Target: Putative TetR-family transcriptional regulator, from Frankiaceae: MTQSSLASPRPGGRPRDESRDHAIRSATLDLLAELGYDGVTMDRVAARARAGKATIYRRWPSKLAMVMDAINAFAEERMPTPDTGSLRLDIVEFLTSFHEAIRGGRGRIIAELISEMPRNPDLRNALRGGLWTQREASSHAIVEHAIARGELRPDIDHAILMEIGTAIILQRVLLTGETVDRPFLESIVDDIVIRYAA
Starting binder, a 77-residue minibinder: SLREYREEGEAILEAAEENPGDPEAAVEYFFLLQDLFVRFALAFWRAVRSGEEVDDDDVELLREMVEINAEARRLLR

The predicted pose of the binder on its target:
């Protein structure tokens, strides 16, 4: 009895599908940085990514869905939750990955999203339910691990531990152009964040 | 002084609360509060690095500034 008749055909184009999804996501982020949220359209993304419009509409039912998928995939790839065994190093790595994710032209995406949020409740809710919740979950995991290791008291507001450094990075990348490097991030953590937590 | 940052933040929040439901004003107040928070954090950091005494009142002020910054995010809702 042959088993070959029961074999499932391998889906064609799965690596091609991921490469196409990456191209569409990259085009979405680039257009968002270039044109702002209002300037992103399904048609412009299709043209930039050299993808069929039908392919895009099948994958994403709306512009919001497409934009949020691109943002969330980028964040997942570039900003994993650190788990180094040290609260200090986890916070430094958390801030370092954030800085790496937004330097260059991609930092403008955050400014464009913040500018759009007051007039776009669906975008605001999607950002809160997605990226912000994921960042909060990452902060929570870092704090829980630090508490379990005895490095941090259980009653510390974990939002503060990452929030200060995140805000400083945003100001430097988007507004002042001042340097952000590892020694600077370490000094922010040591001199503000750890002092607050002690 | 570091305390002046808190007074400014509270004034900006009060002004924002007097203009509810105006999304353009909310964005402006949000950016003002974000800029203020960063300026405070860097002033605090510079005081620590210069060897200035940072006492319990200064640390409590840091906590208060974090709370003002958290309220700034509510403006975008």
């Amino acid at each position: 009895m042959t088993q070959s008749s029961l074999a499932s055909p391998r889906p064609g184009g799965r690596p091609r599908d991921e490469s196409r999804d990456h191209a569409i996501r990259s085009a979405t982020l680039d257009l968002l940085a270039e044109l702002g949220y209002d300037g992103v359209t399904m048609d412009r993304v299709a043209a930039r990514a050299r993808a069929g419009k039908a392919t895009i509409y099948r994958r994403w039912p709306s512009k919001l869905a497409m934009v949020m998928d691109a943002i969330n995939a980028f964040a997942e790839e570039r900003m994993p939750t650190p788990d180094t065994g040290s609260l200090r190093l986890d916070i430094v790595e958390f801030l370092t990955s954030f800085h790496e994710a937004i330097r260059g032209g991609r930092g403008r995406i955050i400014a464009e999203l913040i500018s759009e949020m007051p007039r776009n409740p669906d975008l605001r809710n999607a950002l809160r339910g997605g990226l912000w919740t994921q960042r909060e979950a990452s902060s929570h995991a870092i704090v829980e691990h630090a508490i379990a290791r005895g490095e941090l008291r259980p009653d510390i507001d974990h939002a503060i531990l990452m929030e200060i450094g995140t805000a400083i990075i945003l100001q430097r990348v988007l507004l002042t152009g001042e340097t952000v490097d590892r020694p600077f991030l370490e000094s922010i953590v040591d001199d503000i964040v750890i002092r607050y937590a002690a | 002084s570091l305390r002046e940052y808190r007074e400014e933040g509270e004034a900006i929040l009060e002004a924002a609360e007097e203009n509810p439901g105006d999304p353009e004003a909310a964005v402006e107040y949000f950016f003002l509060l974000q800029d203020l928070f960063v300026r405070f954090a860097l002033a605090f950091w510079r005081a620590v690095r210069s060897g200035e005494e940072v006492d319990d009142d200064d640390v409590e002020l840091l906590r208060e500034m974090v709370e003002i910054n958290a309220e700034a995010r509510r403006l975008l809702r």

Every complex described here is a computer model, and every verdict on binding is a prediction drawn from such models, not a laboratory measurement.

Problem: The first design makes the substitution Trp45→Arg in helix 2 of the binder. Trp45 packs on the target's Phe184, Ser187, Ile188, Asp191 and Ile192, and hydrogen-bonds to Ser187 and Asp191. What happens when this large aromatic ring becomes a long, positively charged chain?

Solution: Computed binding goes up by a wide margin, and Arg45 is carried forward in the parent sequence. The arginine still packs on Phe184, Asp191 and Ile192 and keeps a hydrogen bond to Ser187, though contact with Ile188 is gone. A likely reason is that a positive charge suits the neighborhood of the acidic Asp191.

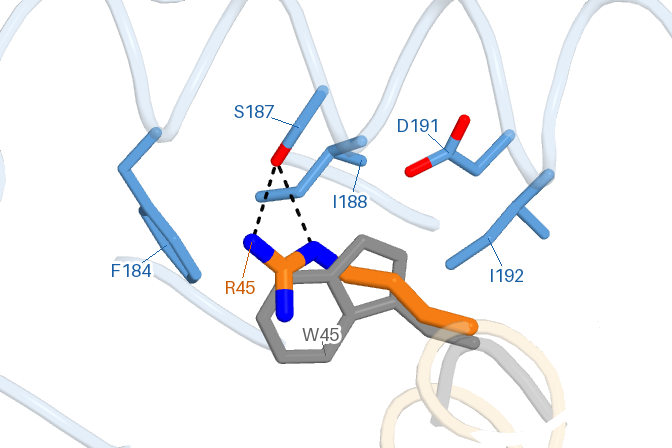
Close-up of Trp45→Arg, with the old side chain gray, the new one orange, and target residues Phe184, Ser187, Ile188, Asp191 and Ile192 blue. Here and below, any dashes link polar atoms that lie close in one sampled model; a bond that most other predictions lack is treated as absent in the text.

Problem: Val66, in helix 3, packs on the target's Ile160 and Tyr196. The next design tries Val66→Leu, which keeps the side chain nonpolar but makes it larger. Does the added bulk help?

Solution: It is a poorer predicted binder, so Val66 stays. Leu66 holds both old contacts and adds Ile164, yet the side chain of the binder's Arg63 loses its hydrogen bond to the backbone of Tyr196. Perhaps the larger residue fits less easily here and disturbs its neighbor.

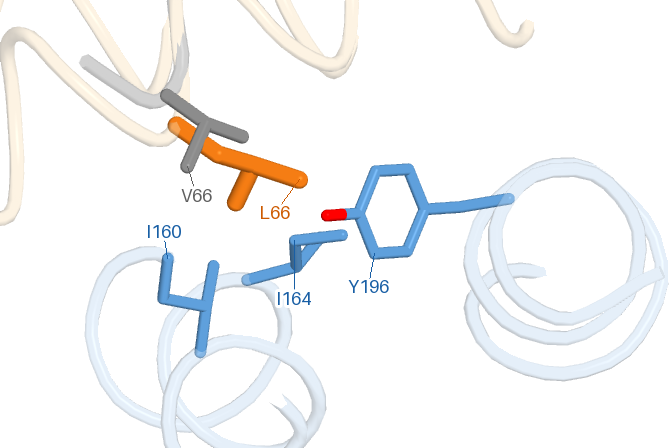
Close-up of Val66→Leu beside target residues Ile160, Ile164 and Tyr196.

Problem: Gln34, in helix 2, makes only slight contact with the target's Ala167. The substitution Gln34→Phe replaces a polar side chain with a broad aromatic one. Is that an improvement?

Solution: The change is predicted to be tolerated, with computed binding about level, and the parent sequence is kept. Phe34 packs on Ala167, Leu170 and Gln171, while the binder's Ala41 gains contact with Ile168. The contacts alone don't explain why this extra packing brings no predicted benefit.

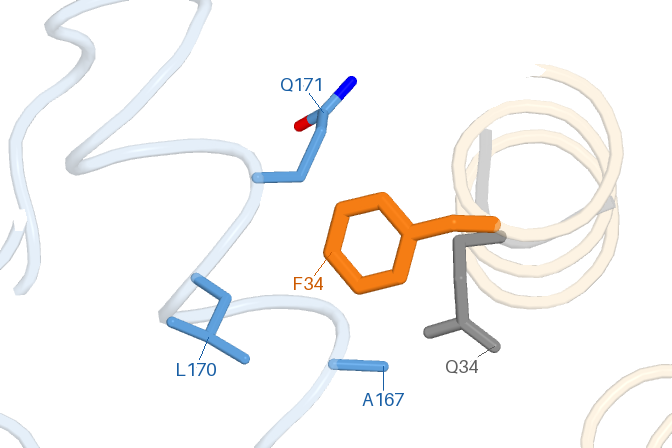
Close-up of Gln34→Phe, with target residues Ala167, Leu170 and Gln171.

Problem: Near the end of helix 3, Leu76 lies lightly against the target's Ile114, Met117 and Arg124. Leu76→Glu puts a negative charge in a region that also holds Arg128. Which matters more, the greasy contact or the charge?

Solution: This design is predicted to bind worse, and Leu76 remains. Glu76 does form a salt bridge with Arg128, and Asp35 of the binder gains a hydrogen bond to Gln171. However, the binder's Arg73 now sits near the target's Arg135, a like charge. The new salt bridge probably fails to repay the lost nonpolar contact.

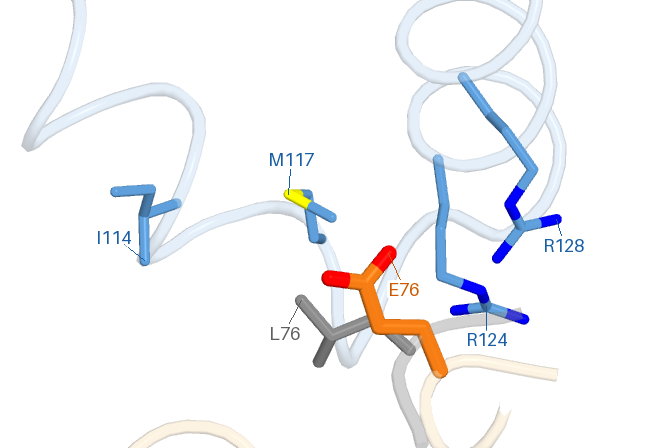
Close-up of Leu76→Glu near target residues Ile114, Met117, Arg124 and Arg128.

Problem: Asn69, in helix 3, just reaches the target's Glu163. Asn69→Gly removes the side chain altogether. How much can so slight a contact matter?

Solution: Enough to notice: the substitution is predicted to destabilize the complex, and Asn69 is retained. Gly69 has no lasting contact with the target. Besides losing the polar group near Glu163, the binder may suffer because glycine tends to loosen a helix.

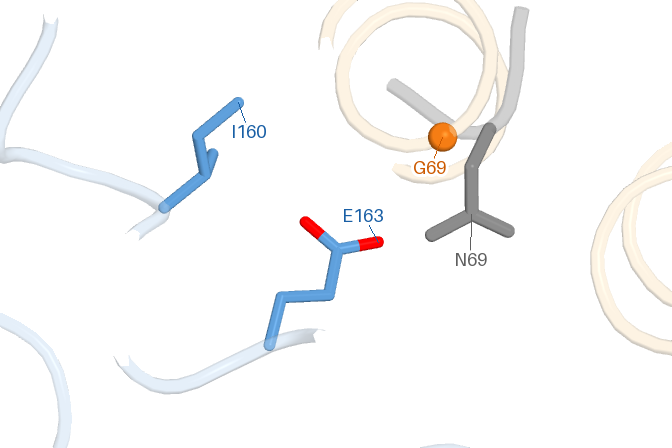
Close-up of Asn69→Gly, with target residues Ile160 and Glu163.

Problem: Phe31, in helix 2, packs on the target's Ile114. Phe31→Ala trims the ring to a single methyl group. Is the aromatic side chain essential?

Solution: Apparently not, since computed binding hardly moves; the parent sequence is unchanged. Ala31 has no steady contact with the target, and the binder's Leu42 lets go of Ile168. In return, Asp35 hydrogen-bonds to Gln171, and the backbone of Arg77 hydrogen-bonds to Arg124. These gains may offset the lost packing.

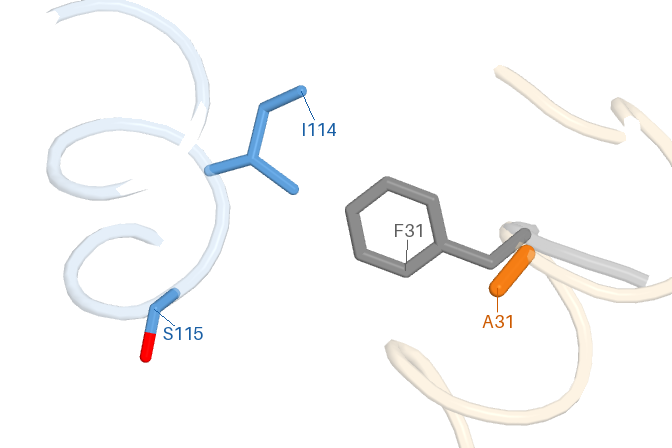
Close-up of Phe31→Ala, with target residues Ile114 and Ser115.

Problem: Glu28, in helix 2, has no steady contact with the target. Glu28→Tyr exchanges its negative charge for an aromatic ring. Can a residue outside the contact surface make a difference?

Solution: It can in the model: this is a better predicted binder, and Tyr28 joins Arg45 in the parent sequence. Tyr28 itself still doesn't touch the target. The recorded gain is elsewhere, a hydrogen bond from the binder's Asp35 to Gln171, and how the tyrosine might cause it is not evident from the contacts.

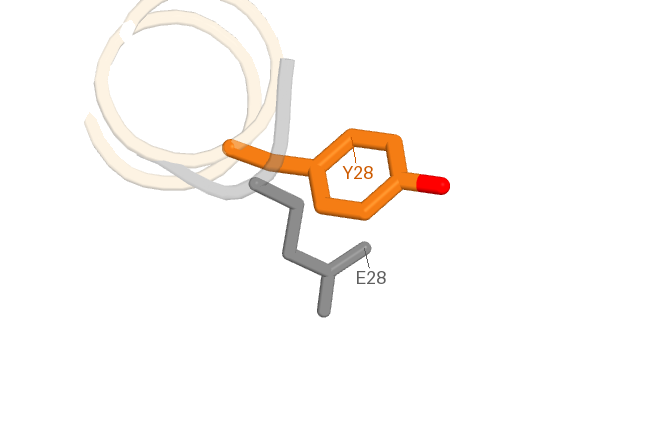
Close-up of Glu28→Tyr, where no target residue is close enough to be drawn.

Problem: Val59, in helix 3, grazes the target's Arg195. Val59→Arg swaps a small nonpolar side chain for a long, positive one. What follows?

Solution: Computed binding goes down, and Val59 is kept. The Arg59 side chain hydrogen-bonds to the backbone of Arg195, but Phe44 stops packing on that residue, and the side chain of Arg63 loses hydrogen bonds to the backbones of Tyr196 and Ala198. A second positive charge next to Arg195 is a plausible source of the trouble.

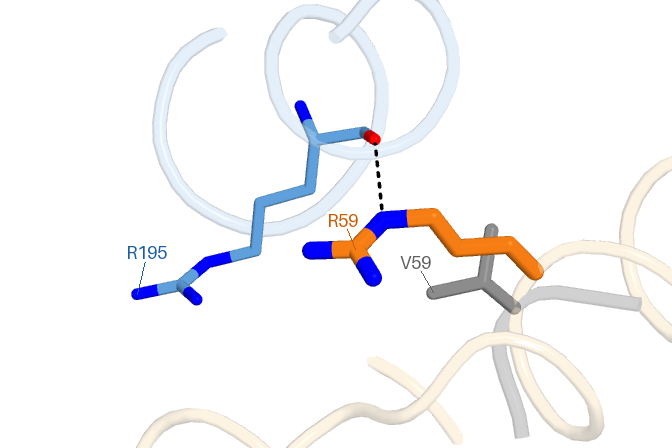
Close-up of Val59→Arg beside target residue Arg195.

Problem: Position 69 comes up again. In the current parent sequence, Asn69 lightly touches the target's Ile160 and Glu163. Asn69→Lys offers a longer side chain with a positive charge. How does it fare?

Solution: It is predicted to be strongly advantageous, and Lys69 is carried forward with Arg45 and Tyr28. Lys69 packs on Glu163 and forms a salt bridge with it, while the binder's Ala70 gains contact with Ile160. Arg73 and Arg77 each give up some packing. Opposite charges at 69 and 163 offer the likeliest explanation.

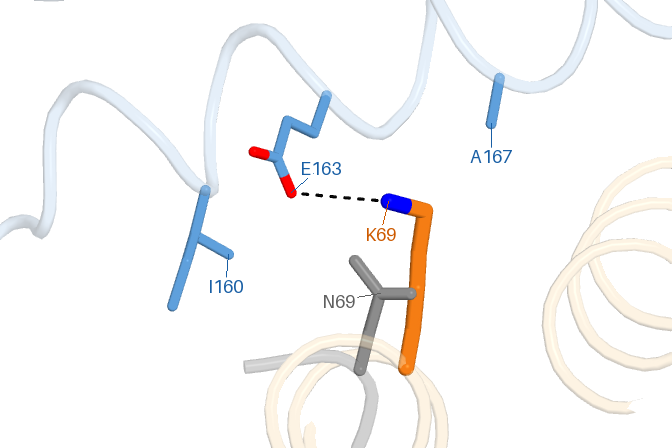
Close-up of Asn69→Lys, with target residues Ile160, Glu163 and Ala167.

Problem: Asp35, in helix 2, hydrogen-bonds to the target's Gln171. Asp35→Pro removes the acidic group and places a proline within the helix. What is the cost?

Solution: A heavy one, as computed binding falls sharply; Asp35 stays. Pro35 merely brushes Gln171, without the hydrogen bond. New salt bridges from the binder's Asp22 to Arg124 and from Arg73 to Glu136 don't rescue the design. Proline commonly disrupts helices, which may add to the loss of the polar contact.

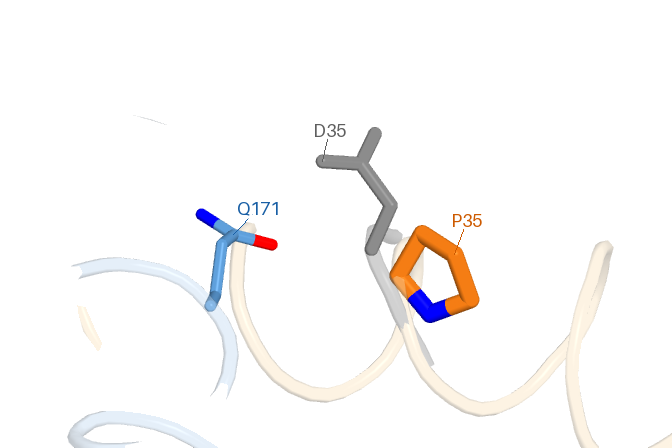
Close-up of Asp35→Pro beside target residue Gln171.

Problem: Leu62, in helix 3, packs on the target's Ile192 and Tyr196. Leu62→Phe keeps the position nonpolar but adds an aromatic ring. Does this patch welcome it?

Solution: The substitution is predicted to be damaging, and the parent sequence stands. Phe62 retains both contacts and reaches Ile164 as well. Around it, though, Leu42 leaves Phe184, Phe44 leaves Arg195 and Val66 leaves Ile164. The bigger ring possibly crowds out packing that leucine allows.

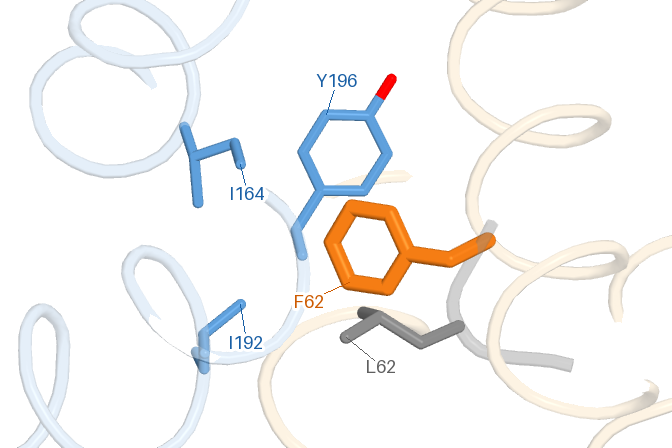
Close-up of Leu62→Phe, with target residues Ile164, Ile192 and Tyr196.

Problem: Asp58, in helix 3, has no steady contact with the target. Asp58→Val replaces its charge with a nonpolar side chain. Is there an effect?

Solution: Practically none is predicted, and Asp58 is kept. Val58 also stays clear of the target, although the binder's Arg73 gains packing on Glu163. A position this far from the contacts plausibly has little direct influence.

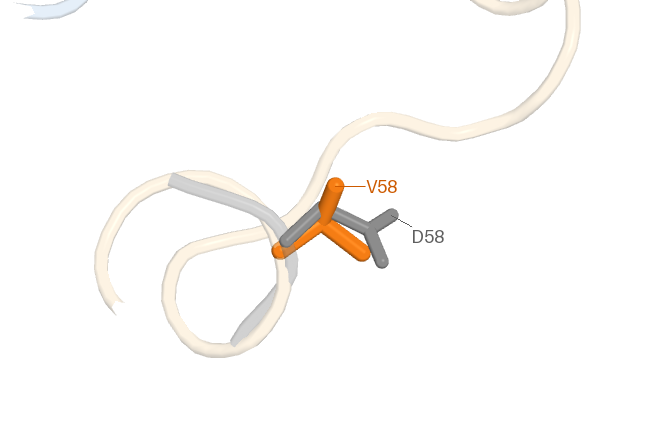
Close-up of Asp58→Val, with no target residue near enough to be drawn.

Problem: Leu75, also in helix 3, has no steady contact with the target either. Leu75→Met trades one nonpolar side chain for another. What should change?

Solution: Very little: the design is predicted to bind about as well as its parent, which is retained. Met75 makes no steady target contact. Arg73 gains a salt bridge with Glu136 and packing on Glu163, without a clear predicted benefit. The similar polarity of leucine and methionine fits the neutral result.

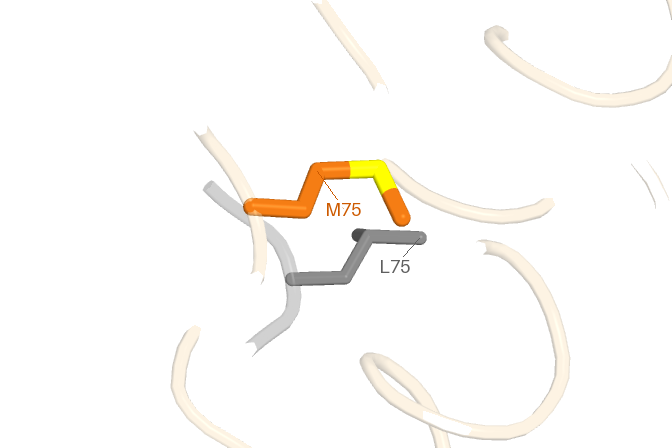
Close-up of Leu75→Met, where no target residue lies close enough to be drawn.

Problem: Leu62 is tested a second time, still packing on the target's Ile192 and Tyr196. Leu62→Lys introduces a positive charge. Can this position accept it?

Solution: The substitution is predicted to destabilize the complex severely, so Leu62 remains. The model doesn't settle on a reliable placement for the binder, so no new contacts can be read from it. A charged group is probably a poor replacement for leucine against a largely nonpolar patch.

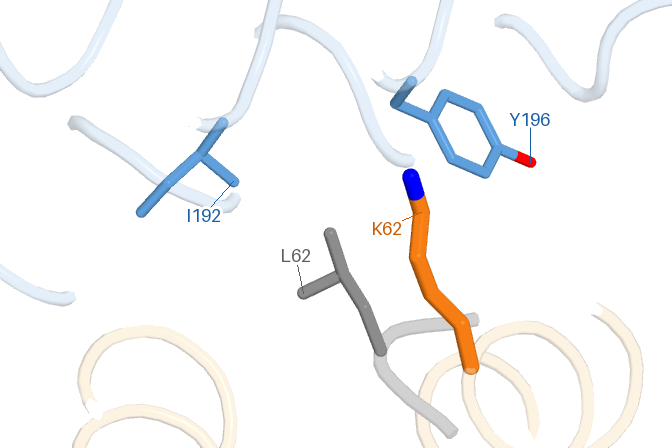
Close-up of Leu62→Lys, with target residues Ile192 and Tyr196.

Problem: Asp35 returns too, with its hydrogen bond to the target's Gln171. Asp35→His changes the side chain but keeps it polar. Does the position need an acid?

Solution: Seemingly not, for computed binding stays about the same; the parent sequence keeps Asp35. His35 also hydrogen-bonds to Gln171, and that preserved contact may be why the exchange is tolerated.

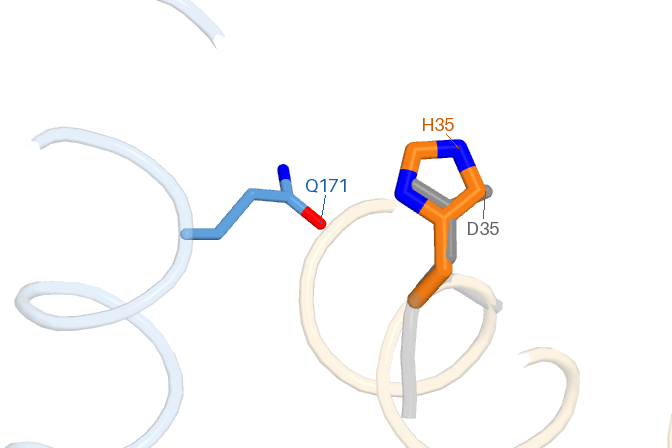
Close-up of Asp35→His beside target residue Gln171.

Problem: Ala41, in helix 2, lightly touches the target's Ile168 and Ile192. Ala41→Val enlarges a small nonpolar side chain. Will fuller contact help?

Solution: No, this is a far poorer predicted binder, and Ala41 is kept. Val41 packs on Ile164, Ile168 and Ile192, and Arg45 gains a salt bridge with Asp191. Yet Leu42 loses Phe184, and Ala70 loses Ile160. The added bulk may upset a close fit between the helix and the target.

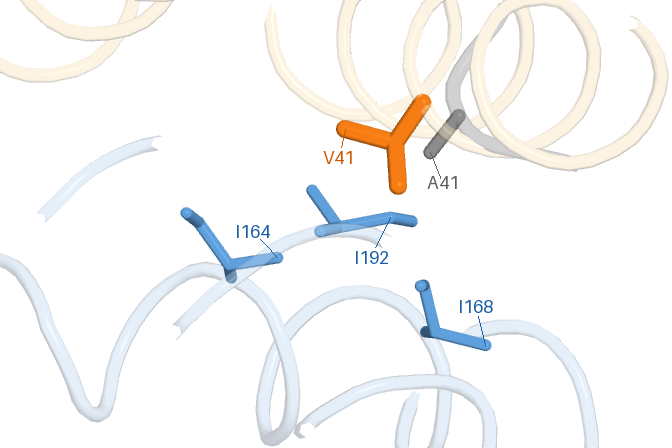
Close-up of Ala41→Val, with target residues Ile164, Ile168 and Ile192.

Problem: Next to it in helix 2, Leu42 packs on the target's Phe184. Leu42→Val shortens the side chain while keeping it nonpolar. Is valine close enough?

Solution: It is predicted to bind much worse, so Leu42 stays. Val42 has no steady target contact, and the hydrogen bond between Asp35 and Gln171 disappears. Arg45 does gain a salt bridge with Asp191, but that doesn't make up the difference. The shorter side chain probably can't maintain the packing on Phe184.

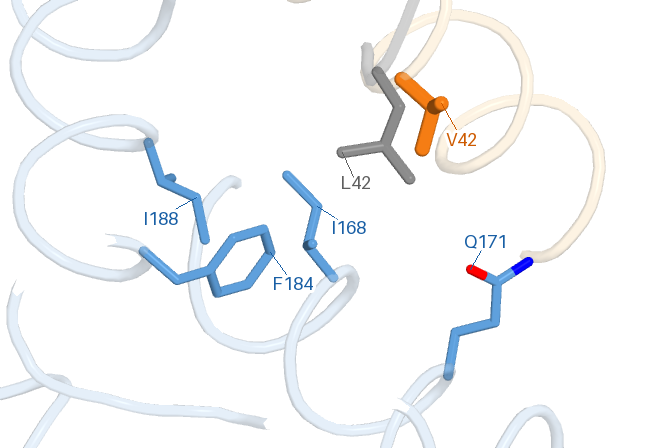
Close-up of Leu42→Val, with target residues Ile168, Gln171, Phe184 and Ile188.

The best design overall carries Trp45→Arg + Glu28→Tyr + Asn69→Lys, and is predicted to bind far better than the starting binder.

Final binder: SLREYREEGEAILEAAEENPGDPEAAVYYFFLLQDLFVRFALAFRRAVRSGEEVDDDDVELLREMVEIKAEARRLLR

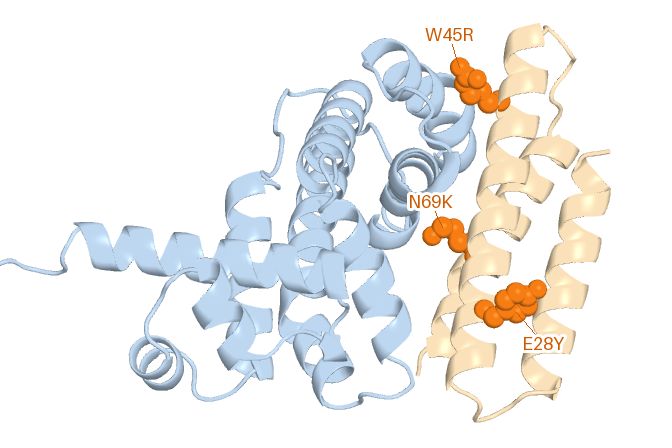
The whole final complex, with the target pale blue, the binder pale orange, and the side chains that differ from the start shown as orange spheres.

For this target, the predictions favor a nonpolar interface with well-placed positive charges. Arginine at 45 suits the surface around Ser187 and Asp191, and lysine at 69 pairs with Glu163, where glycine does poorly. Leucine is favored at 42, against Phe184, and at 62, against Ile192 and Tyr196; valine fails at the first, phenylalanine and lysine at the second. Position 41 favors small alanine, 66 favors valine over leucine, and 76 favors leucine over glutamate. Position 35 favors a polar side chain that can hydrogen-bond to Gln171: aspartate and histidine both serve, but proline doesn't. Tyrosine at 28 is favored for reasons the contacts leave open.

The predictions advise against extra bulk at 41, 62 and 66, and against positive charge at 59, near Arg195, or at 62. More contacts don't guarantee a better result. Positions 31, 34, 58 and 75 each tolerate the one substitution tried. Phe30, Phe37 and Val38 also pack on the target in the final model, but they were never varied, so their importance remains untested.